# A nanobody against a sorbose transport protein

The surface we are looking at belongs to the sorbose-specific EIIB component of a phosphotransferase system (PTS), from the Terrabacteria group. It combines short helical stretches with neighbouring loops, and our binder is a nanobody. Every structure and outcome here is a prediction, and none rests on a binding measurement.

The target: MSVVMARIDNRLLHGIIVTQWAPVSGATRVMVIDDKVAGDEVLKSTMRMARPAGMAVSIISEETALKNFAAGKYDREKVFVIAKEPETMLHLVESGIELPSLIVGGSLVKEGGVQLTQRAYASAENVQSYKALIAHGVKVTAQFVPADKPVSVADLI

The starting nanobody: QVQLQESGGGLVQAGGSLRLSCAASGNIGRIFIAGWYRQAPGKERELVASIAYNGGTLYADSVKGRFTISRDNAKNTVYLQMNSLKPEDTAVYYCAADFDGFTGSYTPTYGNYDYWGQGTQVTVSS

Backbone model:
Amino acid sequence: MSVVMARIDNRLLHGIIVTQWAPVSGATRVMVIDDKVAGDEVLKSTMRMARPAGMAVSIISEETALKNFAAGKYDREKVFVIAKEPETMLHLVESGIELPSLIVGGSLVKEGGVQLTQRAYASAENVQSYKALIAHGVKVTAQFVPADKPVSVADLI
Amino acid sequence: QVQLQESGGGLVQAGGSLRLSCAASGNIGRIFIAGWYRQAPGKERELVASIAYNGGTLYADSVKGRFTISRDNAKNTVYLQMNSLKPEDTAVYYCAADFDGFTGSYTPTYGNYDYWGQGTQVTVSS
Repeated sequence: MSVVMARIDNRLLHGIIVTQWAPVSGATRVMVIDDKVAGDEVLKSTMRMARPAGMAVSIISEETALKNFAAGKYDREKVFVIAKEPETMLHLVESGIELPSLIVGGSLVKEGGVQLTQRAYASAENVQSYKALIAHGVKVTAQFVPADKPVSVADLI
Repeated sequence: QVQLQESGGGLVQAGGSLRLSCAASGNIGRIFIAGWYRQAPGKERELVASIAYNGGTLYADSVKGRFTISRDNAKNTVYLQMNSLKPEDTAVYYCAADFDGFTGSYTPTYGNYDYWGQGTQVTVSS
């Protein structure tokens, strides 16, 4: 199992990740999966400035992530995966990638959805994706920083 | 509660220099990554320069060799030294920062930063 931690964060790779989550992840690689950032060299270069010390960084499209996992590129690594939306994580799981847990950290306000925490919201589509992830056996919790008490997303949707 | 205060803007003739400062205040920890952005009338806000906690820097191509970003960790302050200014550099300059501690509301707006200053005008006359 190459994925050791997964997180939903609308800011992707930023200070909270580097200072708080990466140190407790046990990961050797942080992987940002986001098509927009992967295709924009300025955004990508700016985000690489948030590289956790001693870790490799991938900032790649979903298509590239799926290809690389299928090719076994990360089989000998411990990967911390970050994406903006649970749909990205569901696509990984549906492709056969094992995802032991998913932490919902932060998202933008979403019209017509539910508020999971002070910092995280889920649209109707997001709720269906979280339910599908849970049905696949993924433990989905809401938690902004490691010091917060995790809350089961199953109890919120 | 957290404030980024820009200063050092103003009017300058082409070829001149200005030094912008961005001082962070509030009970928030140290600047993790900070950047300067600018917005000319009718244009989108664009990255000018950024600096990370480890000293790494990134510059827009249009300012390389002319502008230098630096930081003073003891003062929680970021600087932009702007030399060889051109009329094309005329814009409102905004400071933005992400911090290694967190307090308060989480409402990102532009870019991927927690906080933004209110901006300082830089005008370069011919």

Numbering runs sequentially along each chain, without an antibody scheme. Changes are always in the binder, and each mutant is compared with the reference, the best design so far.

## CDR2 and CDR3

We begin with L58R + Y106K, in CDR2 and CDR3 respectively, and predicted binding is reduced. Both changes add positive charge, but neither this mutant nor the start docks convincingly, so contacts cannot tell us why.

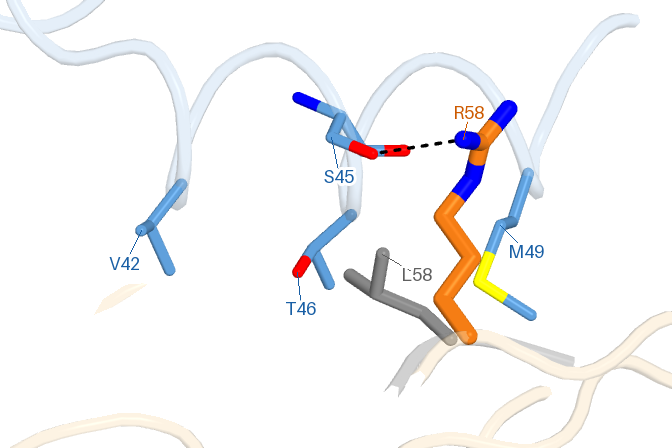
L58R beside target V42, S45, T46 and M49, with the old side chain gray, the new one orange and the target blue, as in all close-ups. In every panel, a dashed line is a polar contact in that particular model; the discussion ignores those that don't recur across predictions.

L58V + D100P gives a large predicted gain and becomes the reference. Now we have a credible pose: V58 rests against target V42, S45 and M49, and P100 against target G15 and I16. Compact nonpolar side chains plausibly suit these helical patches, and proline may steady CDR3, though we cannot divide the credit.

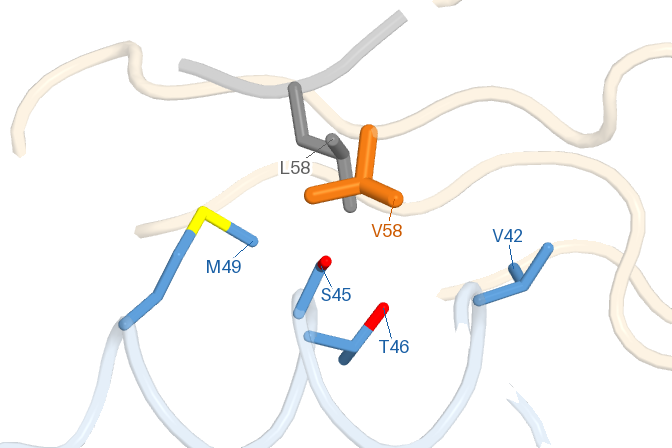
L58V with target V42, S45, T46 and M49.

## The three CDRs against the helices

With I33L + G101Y + G104P, predicted binding is essentially unchanged, so the reference stays. In CDR1, residue 33 trades target M49 and A50 for T46. Y101 reaches target T19, while position 104 swaps its backbone hydrogen bond to target R119 for packing. Further contacts appear elsewhere, without a net benefit.

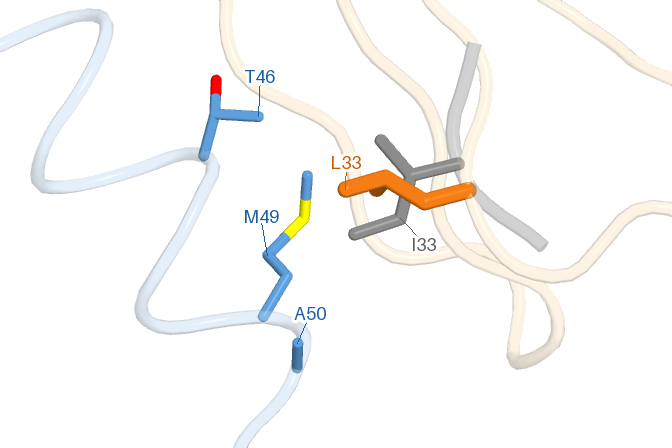
I33L with target T46, M49 and A50.

Next, A52L + P100A + P108I + Y110F brings a large predicted loss. No reliable pose remains. In the reference, A52 lies against target M49, and P108 bonds backbone to backbone with target V109. Crowding at 52, or a looser loop without those prolines, could be responsible.

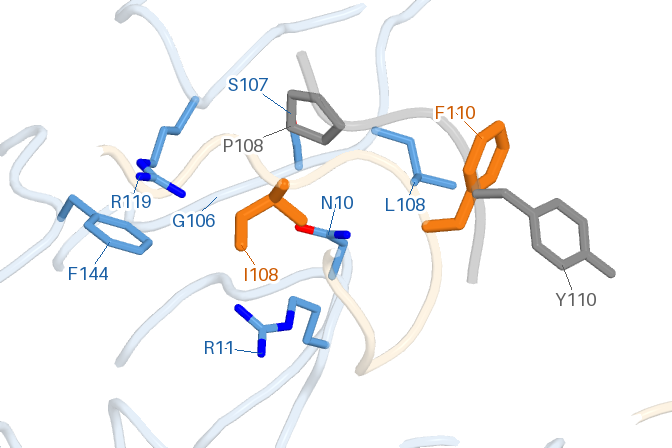
P108I + Y110F, laid onto the earlier pose, with target N10, R11, L108 and R119.

For V58N + P100S + G104W + Y113Q, predicted binding is sharply reduced. The pose shifts. N58 replaces valine's packing with hydrogen bonds to target T46 and the V42 backbone, S100 leaves target G15 and I16, and binder 103 and 104 lose their bonds to target R119. The new polar contacts apparently fail to compensate.

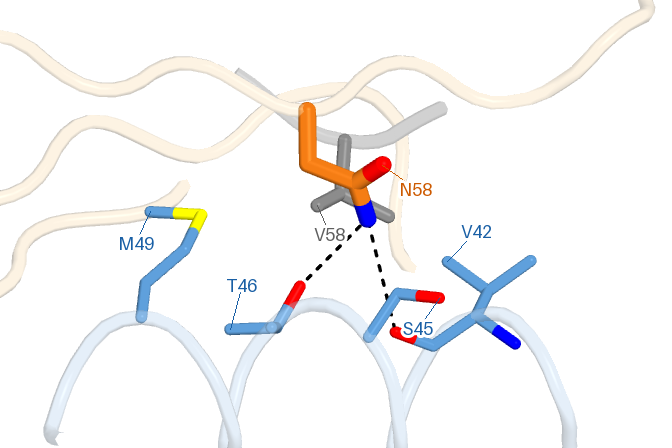
V58N with target V42, S45, T46 and M49.

## CDR3 and its CDR2 neighbours

Y106P + N112P + Y113F improves predicted binding, and we carry all three forward. The pose shifts, and binder 104 and 106 give up hydrogen bonds to target R119. But where N112 only grazed the surface, P112 sits against target H14 and bonds through its backbone to R11. F113 lightly meets target R11 and T46. The prolines may help preshape the loop.

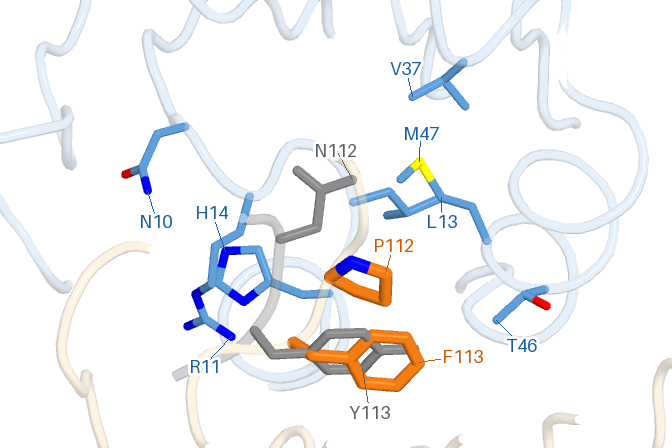
N112P + Y113F with target N10, R11, H14, T46 and M47.

From V58L + P106Y + Y110G + D114G we get a large predicted loss. The model cannot place this binder. It undoes two earlier changes and removes D114's salt bridge to target R11, while the new glycines may loosen CDR3. We cannot single out a cause.

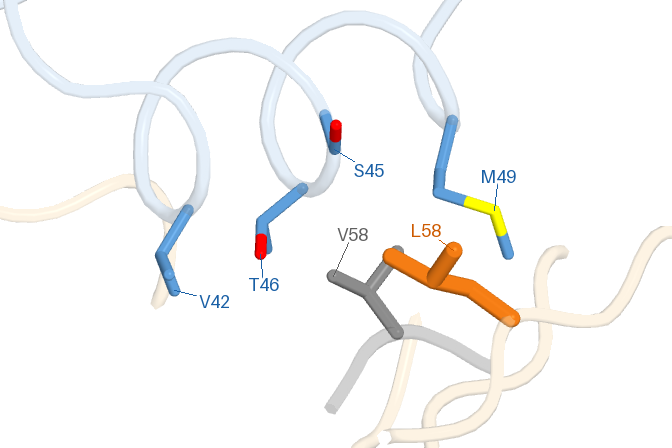
V58L with target V42, S45, T46 and M49.

Predicted binding is also greatly reduced by S50D + P100V + Y110L + G111A. Again the pose is uncertain. The reference's S50 nestles against target T46 and hydrogen-bonds to it, so aspartate might bury a charge there. Losing the proline beside target G15 is another candidate.

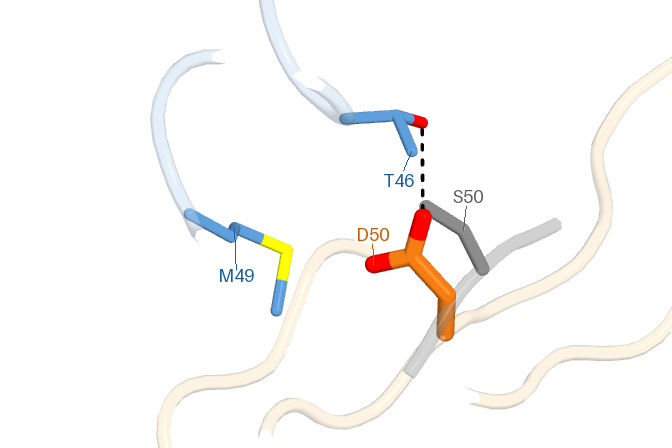
S50D with target T46 and M49.

Y53D + F102Y leaves predicted binding about level, and we keep the reference. Neither position holds a steady target contact before or after, which probably explains the tolerance. A new bond from binder T109's backbone to target N10 makes no evident difference.

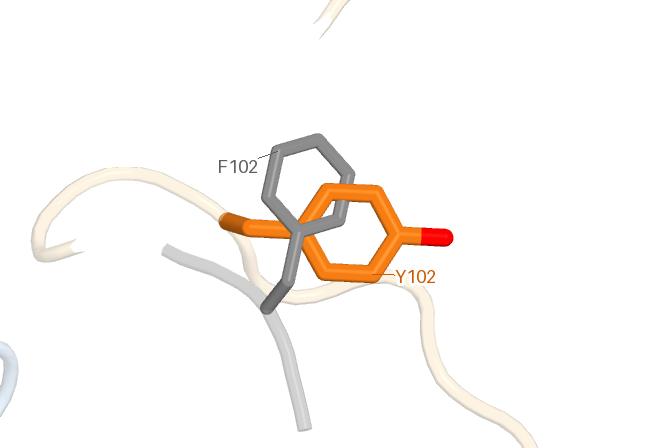
F102Y, with no target residue close enough to draw.

## Around the target's arginines

G56E + T103S + G104P + D114G yields a predicted gain and is our new reference. E56 lies along target M49, which glycine hardly reached. S103, unlike the loosely touching threonine, hydrogen-bonds to target R11 and rests on F144, and the backbones of S103 and P104 both bond to target R119.

Notice that D114's salt bridge to target R11 is gone, so it is dispensable in this setting. Both G104P and D114G appeared earlier in mutants that brought no gain, a reminder that we are judging combinations.

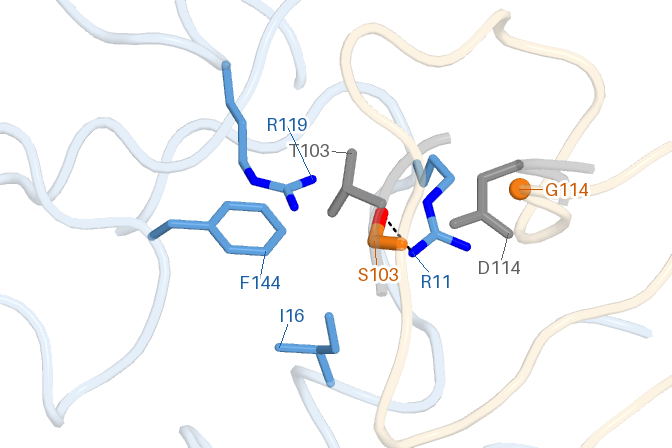
T103S + D114G with target R11, I16, R119 and F144.

With F32K + S103D + T109N, predicted binding is reduced. Lysine gives up F32's packing against target G15, V18 and A50. You might expect aspartate to suit the arginines, yet D103 loses the bonds to target R11 and R119, and P104 loses its bond too. Geometry seems to matter more than charge here.

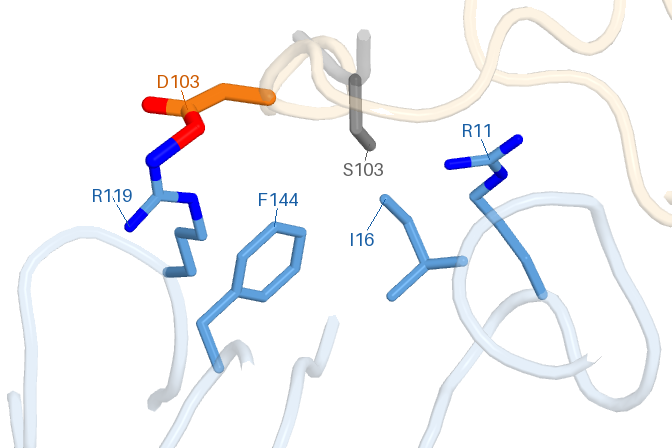
S103D with target R11, I16, R119 and F144.

## The helix carrying target T46 and M49

V58P + Y59W produces a large predicted loss. Position 58 no longer holds target V42, S45 and M49, while tryptophan, like tyrosine, just brushes target V42. Proline may distort this stretch of CDR2, and the bigger ring adds no grip.

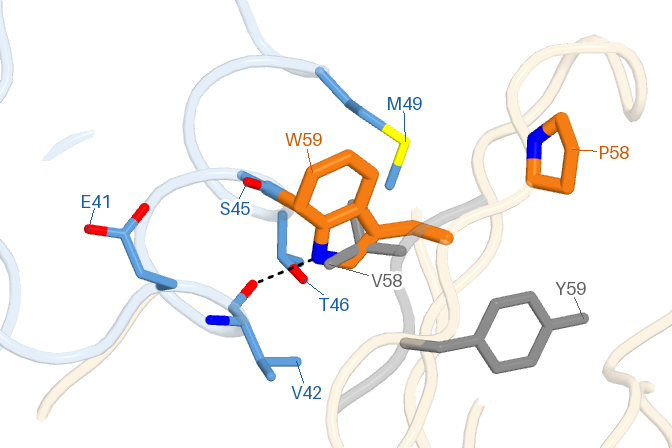
V58P + Y59W, with the old binder laid onto the new pose, near target V42, S45, T46 and M49.

Now take I33F + G111K: predicted binding is strongly reduced. F33 adds target T46 to isoleucine's contacts, but K111 loses glycine's light touch on target L43 and M47. Binder F32 leaves target A50, V58 leaves target V42, and P112 loses its bond to target R11. Extra bulk may be displacing the neighbours.

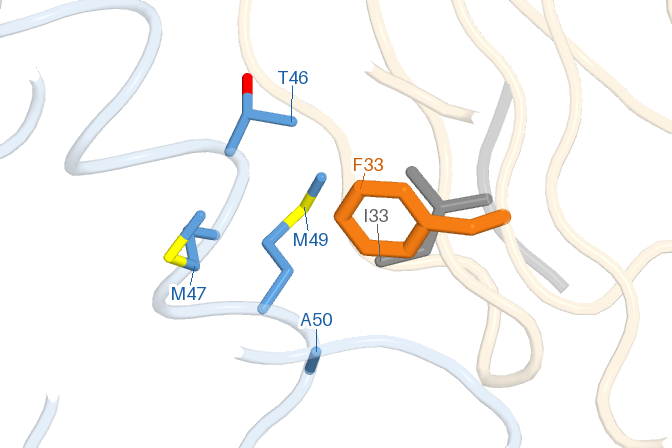
I33F with target T46, M47, M49 and A50.

A large predicted loss follows F32I + V58P + P104A + P108L. I32 retains only a faint contact with target G15, and P58 keeps target S45 and M49 but misses V42. Binder I33 and P100 lose packing too. Since A104 still bonds to target R119, the damage seems to lie mainly along the helices.

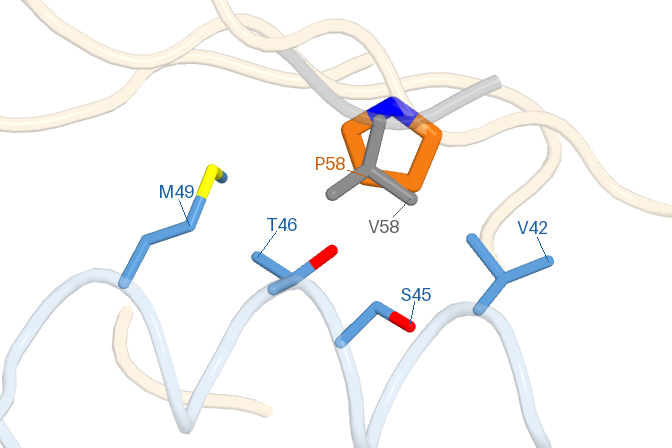
V58P with target V42, S45, T46 and M49.

## CDR1 and the ends of CDR3

I33M + Y59F + F113Y reduces predicted binding. M33 adds target T46 to its contacts, and position 59 remains marginal. The reference's F113 now sits against target T46, whereas tyrosine only skims it. The added hydroxyl may fit poorly, or methionine may compete for that space.

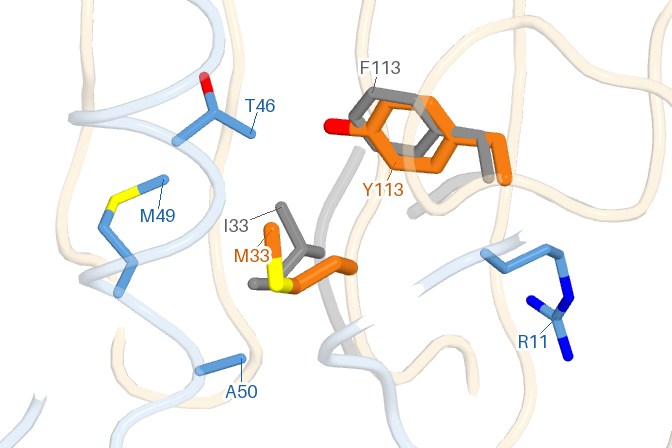
I33M + F113Y with target R11, T46, M49 and A50.

For D98S + F102H + F113N, the predicted loss is large. No dependable pose survives. The reference's D98 forms a salt bridge with target R11 and a hydrogen bond to the target G15 backbone. Serine cannot supply that charge, and asparagine lacks F113's ring, so either change could matter.

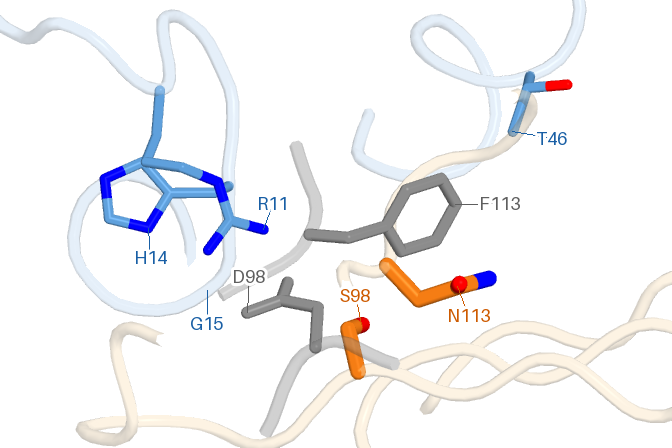
D98S + F113N with target R11, H14, G15 and T46.

F32L + S50T + F113W leaves predicted binding much reduced. T50 preserves serine's contacts with target T46, and W113 keeps its packing there while adding a backbone bond to target R11. But L32 loses target V18 and A50, and binder I33 and P100 lose target A50 and G15 respectively. Losing the ring at 32 is a plausible cause, though not an isolated one.

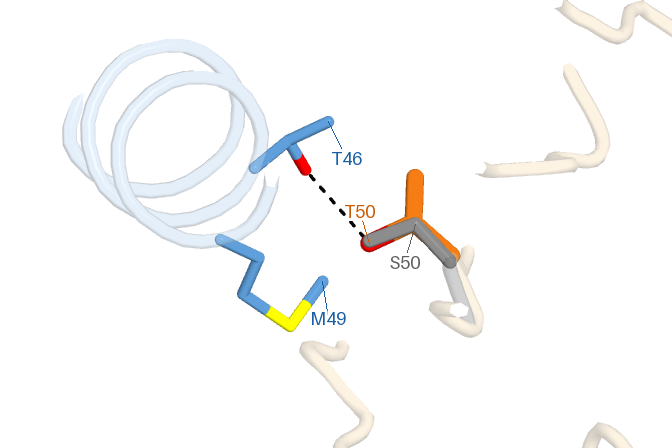
S50T with target T46 and M49.

## The whole interface

Our best design combines G56E + L58V + D100P + T103S + G104P + Y106P + N112P + Y113F + D114G. It has a confidently modelled interface and a large predicted gain over the start.

Its sequence: QVQLQESGGGLVQAGGSLRLSCAASGNIGRIFIAGWYRQAPGKERELVASIAYNGETVYADSVKGRFTISRDNAKNTVYLQMNSLKPEDTAVYYCAADFPGFSPSPTPTYGPFGYWGQGTQVTVSS

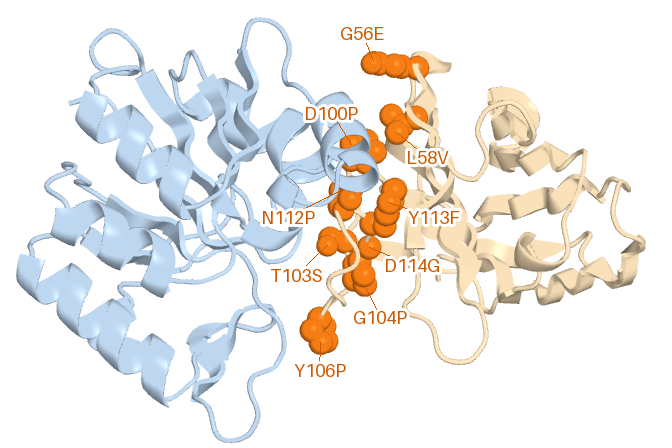
The final complex, with the target pale blue, the binder pale orange and side chains that differ from the start as orange spheres.

So what does this target want? Along its helices, the predictions favor closely fitting nonpolar groups: binder F32 over target G15, V18 and A50, P100 against target G15, and binder I33, A52 and V58 around target M49. Framework L47, small polar S50 and aromatic F113 of the binder gather around target T46.

At the target's loops, they favor well-placed polar contacts from a proline-rich CDR3. Binder D98 supplies the negative charge for target R11, and S103 and the P112 backbone bond to that same arginine. The backbones of binder S103 and P104 engage target R119, while binder T107 bonds to target N10.

Because every mutant combines changes, the cautions are inferences. The predictions argue against replacing binder F32, D98, P100 or V58, adding bulk at 33 or 111, and putting aspartate at 50 or 103. Above all, they disfavor gaining a local contact at the cost of the surrounding fit.